Fitting a minibinder to an EthD domain

How does a binder grip a surface that mixes exposed backbone, greasy side chains and charges of both signs? That is the problem posed by this site on an EthD domain-containing protein from Alphaproteobacteria, where a helical stretch lies beside a strand.

Target sequence: MYIVSVLYPKGNFDLDYYRQSHLPLVDRLLTPEGMSEMAYWQPTEDAPDAPFQLIAELRFADAETAGKALALHGKTTQDDIPNFTSVTPLILTGTLRAG

Starting 83-residue minibinder: QSEEELEAELDEGFEIVYEFFEKHGYMIQYVEIMYRFMSAETFLAFAAVVREMMEEEDDDYDTLVRKFREAERELEERKRRQQ

Here is the predicted structure of the unmutated complex.
């Protein structure tokens, strides 16, 4: 299982737009290309020094599928980011391993 | 094709895609992901489309996507005919 994480540094962030518009856009574009799961989480309120305010996790069954999905739709999802935040996210990739 | 020649093609392809993304303000972090996650033939097909776009001075991403989908179909058809 391959994971693409989108990490948003602290800054202005319109969570309502993110949940109501951005995430549906991402789902509409990436799920047909093979994204198997999408979720986000936020550091708890008792972690004020956390470097990121919101982390999205996009899961794909294989690497080829993930790479193609980003090549096809990454620009459109990137272009929507200014509608909810002025920060630039960090993108991380990895593999989910059971254990 | 030797392993060294393939690596040189991949390195050149990466530089081409990175330059294009950087010039047009696209998220350059995606280039590393594409390079690492795609098979060599898929990534080189994408890089070839980007090279063509740069030579034509075309920065329309919808055109890039259309051309890449066509290149993907050709790769899949070639593989199907071979087994």
């Amino acid at each position: 299982m391959y994971i693409v994480s989108v990490l948003y540094p602290k800054g202005n962030f319109d969570l309502d737009y993110y949940r109501q518009s951005h995430l549906p856009l991402v789902d509409r574009l990436l799920t047909p290309e093979g994204m198997s799961e999408m979720a986000y989480w936020q550091p708890t309120e008792d972690a004020p020094d956390a470097p990121f305010q919101l982390i999205a996790e996009l899961r794909f069954a294989d690497a080829e599928t993930a790479g193609k999905a980003l090549a096809l739709h990454g620009k459109t999802t990137q272009d929507d980011i200014p509608n909810f935040t002025s920060v630039t996210p960090l993108i991380l990739t990895g593999t989910l391993r059971a254990g | 094709q030797s392993e060294e020649e393939l690596e040189a093609e991949l390195d050149e392809g990466f530089e081409i895609v990175y330059e294009f993304f950087e010039k047009h303000g696209y998220m350059i972090q995606y280039v590393e992901i594409m390079y690492r996650f795609m098979s060599a033939e898929t990534f080189l097909a994408f890089a070839a489309v980007v090279r063509e776009m740069m030579e034509e001075e075309d920065d329309d991403y919808d055109t890039l996507v259309r051309k890449f989908r066509e290149a993907e179909r050709e790769l899949e058809e070639r593989k199907r005919r071979q087994q």

Every structure and outcome here is computed, and none is measured. Each mutant is made from and compared with the working design, the best so far. Residues belong to the binder unless marked as the target's.

1. Q: Loop residue Ser39 hydrogen-bonds through its backbone to target Glu64, while Arg80 in helix 4 has no lasting contact. Do Ser39 to Glu and Arg80 to Lys make a better binder? A: No, a far worse one is predicted. Glu39 lies against target Glu64, which loses its hydrogen bonds to both position 39 and Thr42. Repulsion between the carboxylates is the likely cause.

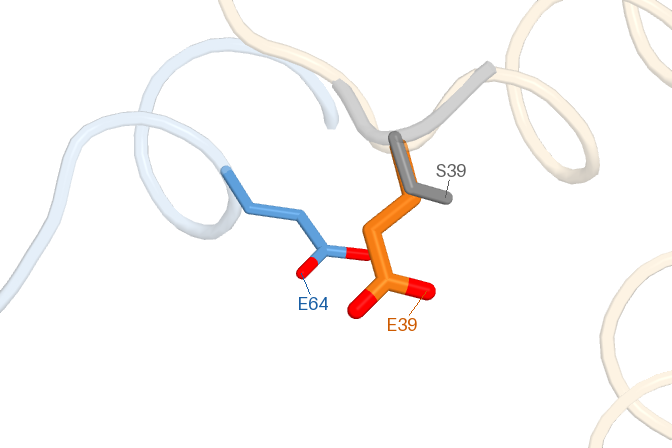
Ser39 to Glu beside target Glu64, with the old side chain gray, the new one orange and target residues blue. Each close-up shows one of several predicted models, with close polar atoms joined by dashes; the description keeps to bonds found in a majority of the models.

2. Q: Phe37 in helix 2 touches target Tyr2, Ala63, Ala66 and Thr93. Thr42 in helix 3 touches target Glu64 and Lys68, hydrogen-bonding to the former. What word describes the predicted effect of Phe37 to Ile with Thr42 to Tyr? A: Decline. Ile37 trades target Thr93 for Gly67, and Tyr42 keeps its neighbors but lacks the hydrogen bond. This pair alone cannot show which change is responsible.

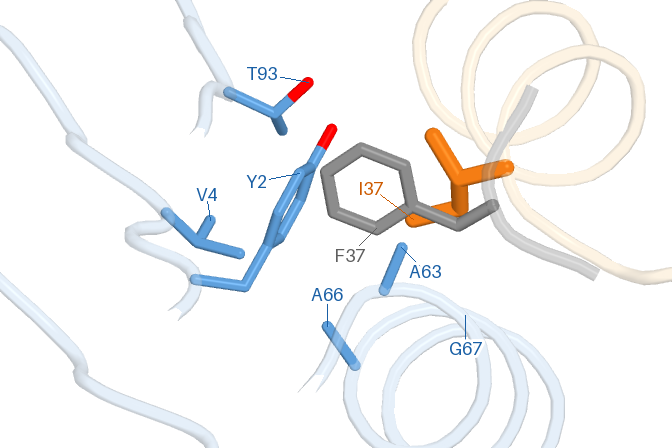
Phe37 to Ile among target Tyr2, Ala63, Ala66, Gly67 and Thr93.

3. Q: Tyr61 in helix 4 rests on target Lys75 and hydrogen-bonds to the backbone of target Ala71. Does predicted binding drop with Tyr61 to Pro? A: Yes, it drops. Pro61 still touches target Lys75, and the His24 backbone gains a bond to that lysine. Losing the tyrosine's hydrogen bond may outweigh this gain in the present setting.

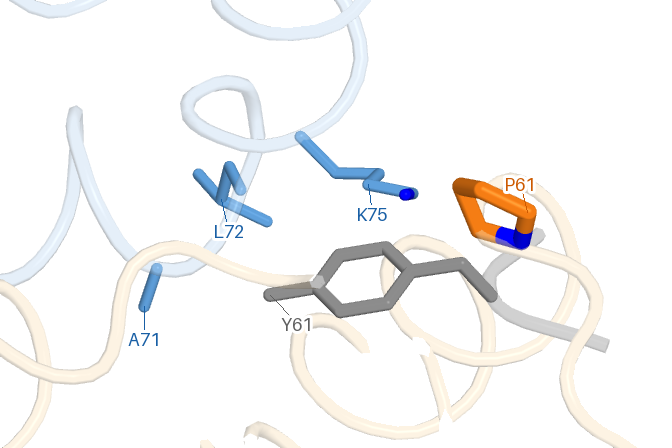
Tyr61 to Pro near target Ala71, Leu72 and Lys75.

4. Q: Ile33 in helix 2 covers target Leu70, Ile91 and Thr93. Arg69 in helix 4 touches target Leu72 and forms a salt bridge with target Glu33. What do Ile33 to Phe and Arg69 to Gln do to predicted affinity? A: They lower it sharply. The binder can no longer be placed reliably. The ring may crowd the strand, and neutral glutamine cannot form a salt bridge, so either could contribute.

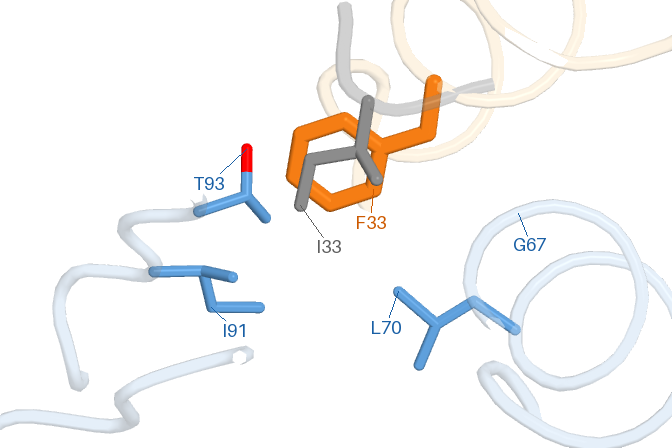
Ile33 to Phe near target Leu70, Ile91 and Thr93.

5. Q: Is binding lost with Thr42 to Tyr alone, replacing the threonine that bonds to target Glu64 and touches target Lys68? A: Yes, predicted binding declines steeply. Tyr42 merely leans on target Glu64, and Met38 and Phe68 each lose a contact. Tyrosine probably holds its hydroxyl too far out. The milder decline of mutant 2 suggests that Ile37 softens the damage.

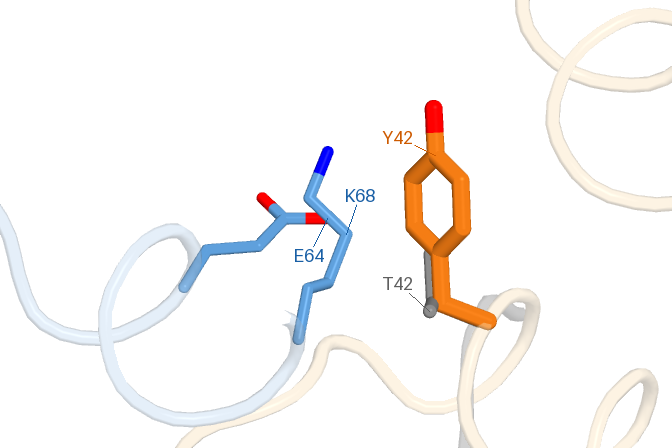
Thr42 to Tyr beside target Glu64 and Lys68.

6. Q: Phe68 in helix 4 lies over target Ala71 and Leu72. Does the binder bind better with Phe68 to Ile? A: No, far worse in the prediction. No dependable bound arrangement emerges. A shorter, branched side chain may fail to span the surface that the ring covers.

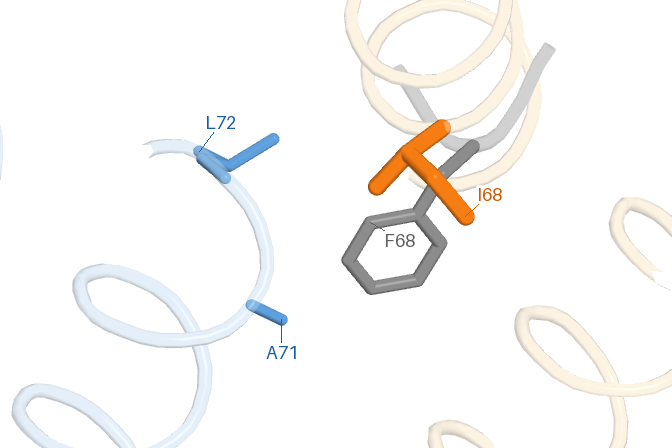
Phe68 to Ile beside target Ala71 and Leu72.

7. Q: Val65 and Arg69 in helix 4 both touch target Leu72, and the arginine pairs with target Glu33. Do Val65 to Met and Arg69 to Phe make a better binder? A: No, a much worse one is expected. Its position on the target is uncertain. As in mutant 4, removing the salt bridge is a suspect, but neither mutant isolates it.

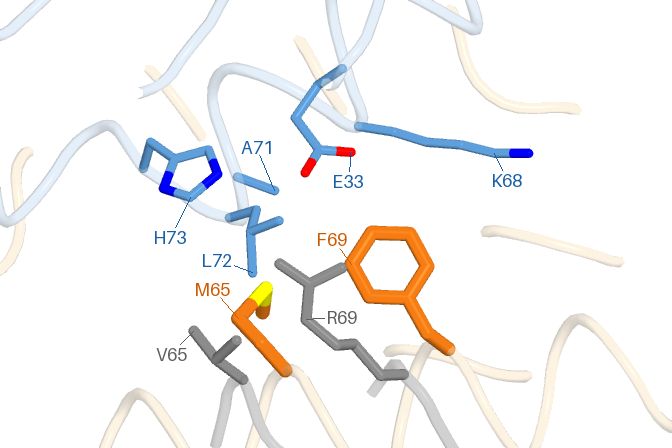
Val65 to Met and Arg69 to Phe near target Glu33, Leu72 and His73.

8. Q: Met34 in helix 2 touches target Ala71, and Thr42 bonds to target Glu64. What is the predicted consequence of Met34 to Trp with Thr42 to Gln? A: Decline, and a large one. The modelled complex is too uncertain to show contacts. Both replacements are bigger, and either might push the binder off the target helix.

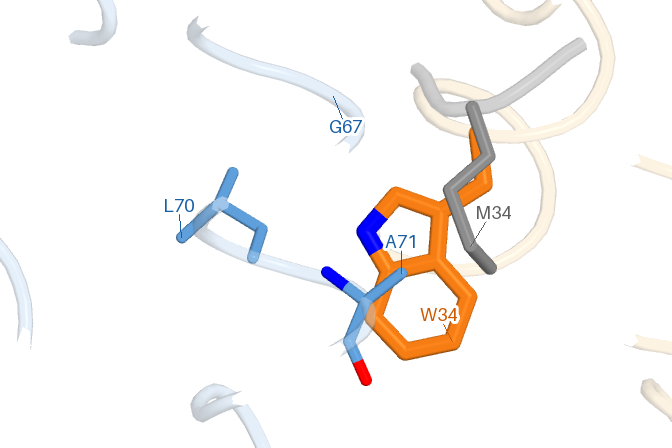
Met34 to Trp near target Gly67, Leu70 and Ala71.

9. Q: Phe46 in helix 3 also meets target Ala71. Does binding drop with Phe46 to Ile? A: Yes, computed binding drops heavily. The binder finds no convincing placement. Alanine projects very little, so reaching it may take the longer phenylalanine, which could also brace the binder's own helices.

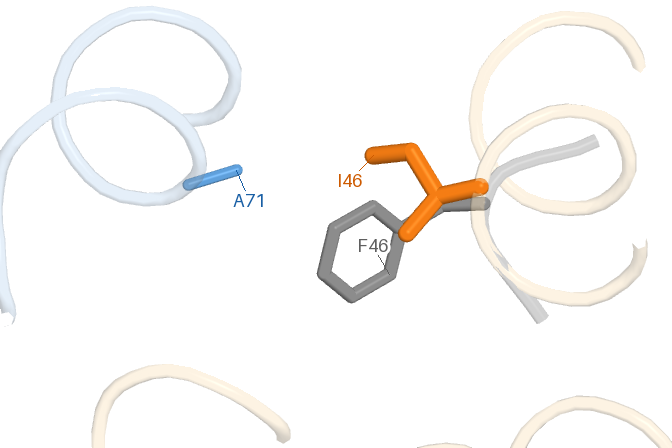
Phe46 to Ile beside target Ala71.

10. Q: Phe37 sits against target Tyr2, Ala63, Ala66 and Thr93, while Tyr61 engages target Ala71 and Lys75. What does combining Phe37 to Ile with Tyr61 to Pro do to predicted affinity? A: It raises it, and both mutations enter the working design. Ile37 again exchanges target Thr93 for Gly67, Pro61 keeps target Lys75, and Ser39 adds a hydrogen bond to target Glu64, although Met27, Tyr30 and Ile33 each shed a contact. Since Pro61 alone fares worse, Ile37 appears to help in its company, perhaps by seating the binder closer to the target helix.

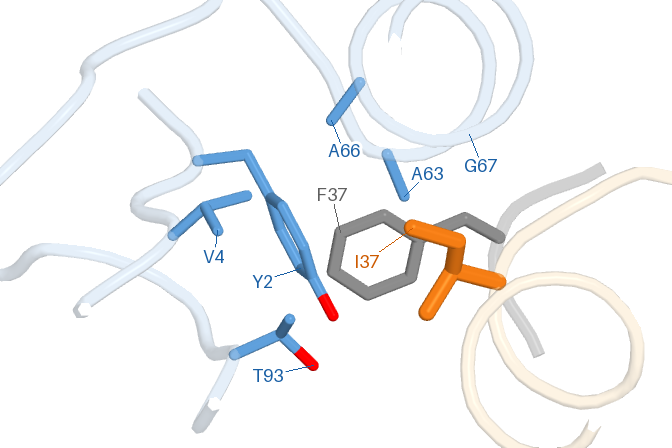
Phe37 to Ile with target Tyr2, Val4, Ala63, Ala66, Gly67 and Thr93.

11. Q: Loop residue Tyr26 leans on target Lys75. Is binding lost with Tyr26 to Trp? A: No, a gain is predicted, and Trp26 is carried forward. It touches the same lysine, while Met27 regains target Ile91 and Met38 leaves target Lys68. The broader indole ring plausibly covers more of the lysine's hydrocarbon stem.

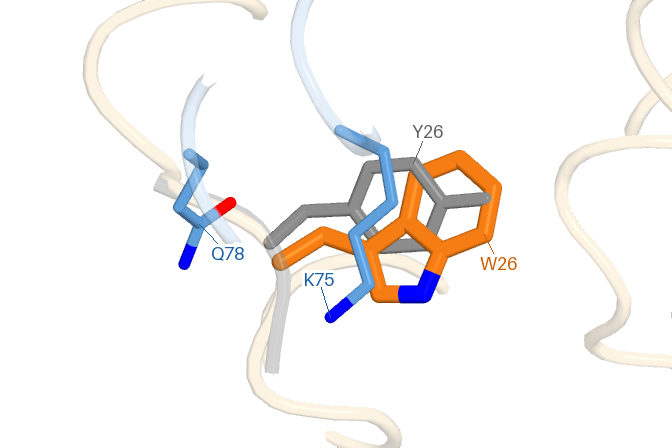
Tyr26 to Trp near target Lys75 and Gln78.

12. Q: Ser39 now bonds to target Glu64 through both backbone and side chain. Does the binder bind better with Ser39 to His? A: No, it is predicted to bind far worse. No trustworthy complex results. Histidine, like glutamate earlier, is probably a poor substitute for a small hydroxyl beside this carboxylate.

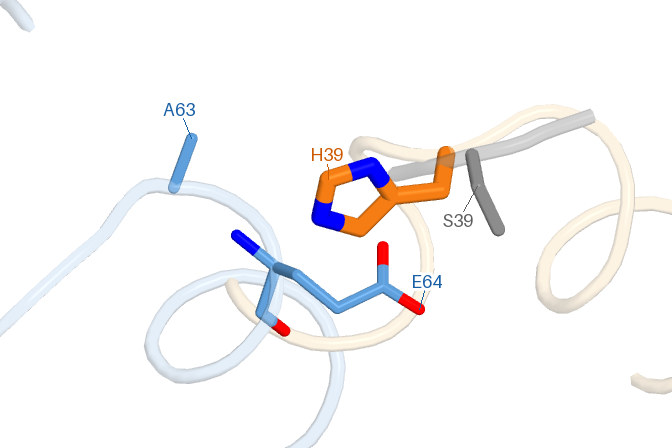
Ser39 to His, laid onto the earlier design's pose, beside target Ala63 and Glu64.

13. Q: Gln29 in helix 2 hydrogen-bonds to the backbone of target Pro89 and Ile91. Does Gln29 to Phe make a better binder? A: No, a far worse one by computation. Phe29 touches target Ile91 but forms neither bond, and Met27 loses that residue. The target's backbone here probably needs a polar partner, which a phenyl ring cannot supply.

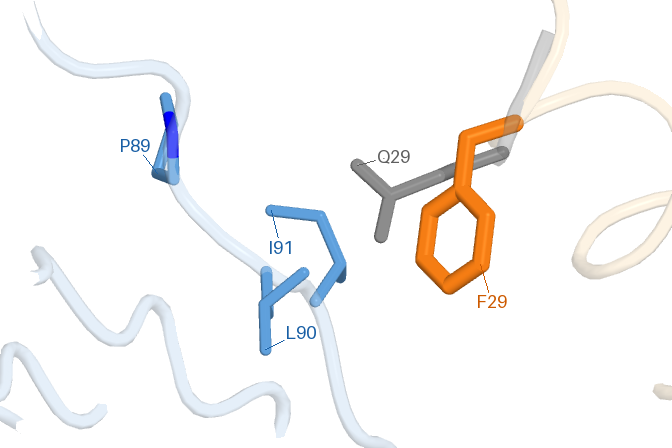
Gln29 to Phe along target Pro89, Leu90 and Ile91.

14. Q: In helix 2, Tyr30 now touches target Gly74, and Ile33 touches target Ile91 and Thr93. Does binding drop with Tyr30 to Phe and Ile33 to Arg? A: Yes, a large drop is predicted. Yet Phe30 adds target Leu70 and Ile91, and Arg33 bonds to the latter's backbone, so the contacts do not readily explain it. Burying a charge in a greasy patch is one possible cost.

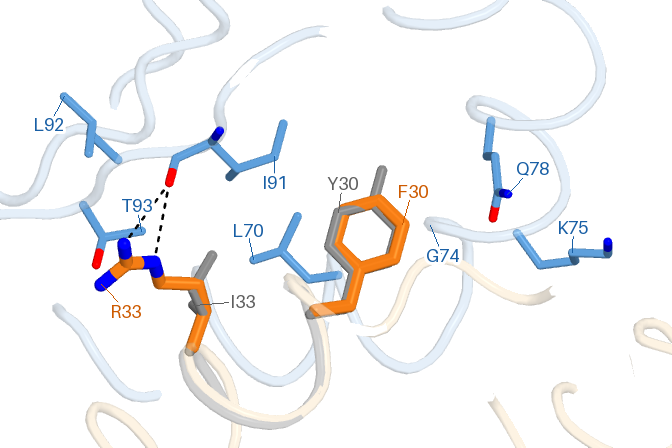
Tyr30 to Phe and Ile33 to Arg near target Leu70, Gly74, Ile91 and Thr93.

15. Q: Loop residue Met27 touches target Gln78, Pro89 and Ile91, bonding to the first through its backbone, and Tyr30 rests on target Gly74. What do Met27 to Ser and Tyr30 to Met do to predicted affinity? A: They raise it, and both are kept. Ser27 hydrogen-bonds to target Gln78, and Met30 reaches target Leu70 and Gln78, though Gly25, Ile33 and Ile37 each lose a contact. Flexible methionine may fit better than a ring, but the credit belongs to the pair.

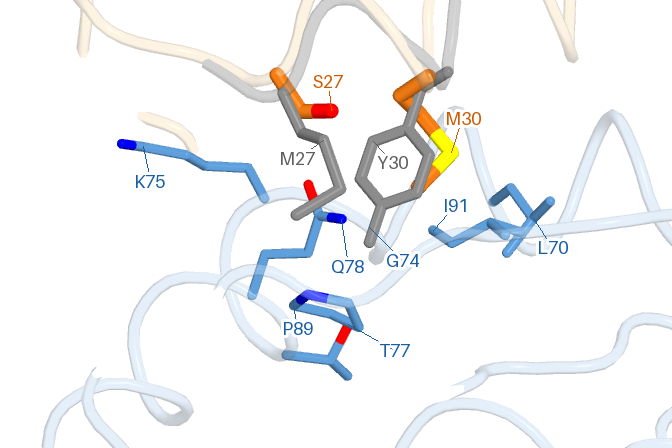
Met27 to Ser and Tyr30 to Met near target Leu70, Gly74, Gln78 and Ile91.

16. Q: Met34 touches only target Ala71. Is binding lost with Met34 to Leu? A: No, predicted binding strengthens, and Leu34 joins the working design. It spans target Gly67, Leu70 and Ala71, while Met30 releases target Gln78 and Met38 target Lys68. Leucine's forked tip likely fills the shallow hollow left by glycine and alanine.

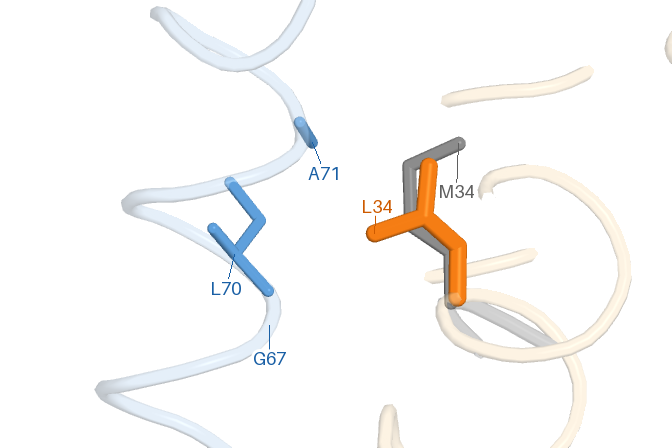
Met34 to Leu against target Gly67, Leu70 and Ala71.

Mutant 16 is the best design overall and is predicted to bind far better than the start, with a confidently modelled interface. It carries Tyr26 to Trp, Met27 to Ser, Tyr30 to Met, Met34 to Leu, Phe37 to Ile and Tyr61 to Pro.

Final sequence: QSEEELEAELDEGFEIVYEFFEKHGWSIQMVEILYRIMSAETFLAFAAVVREMMEEEDDDPDTLVRKFREAERELEERKRRQQ

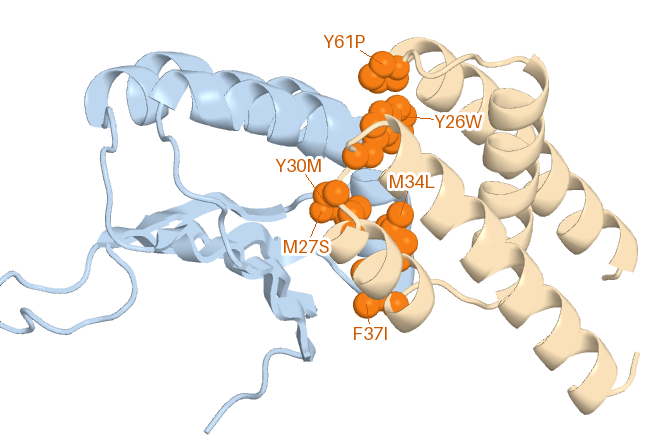
The final complex, with the target pale blue, the binder pale orange and the side chains that differ from the start as orange spheres.

What does this target want? The predictions favor medium-sized nonpolar side chains at binder positions 30, 33, 34 and 37, covering target Gly67, Leu70, Ala71 and Ile91. Around these they favor rings: Trp26 on target Lys75, and Phe46 and Phe68 on target Ala71. The favored polar anchors are the Gln29 amide against the target's backbone and the small hydroxyls of Ser39 and Thr42 at target Glu64, probably joined by Arg69 at target Glu33.

The predictions argue against bulk or negative charge beside target Glu64, a ring in place of Gln29, and isoleucine in place of Phe46 or Phe68. Phenylalanine or arginine at binder position 33 and tryptophan at 34 also look best avoided, though that evidence comes only from paired mutations.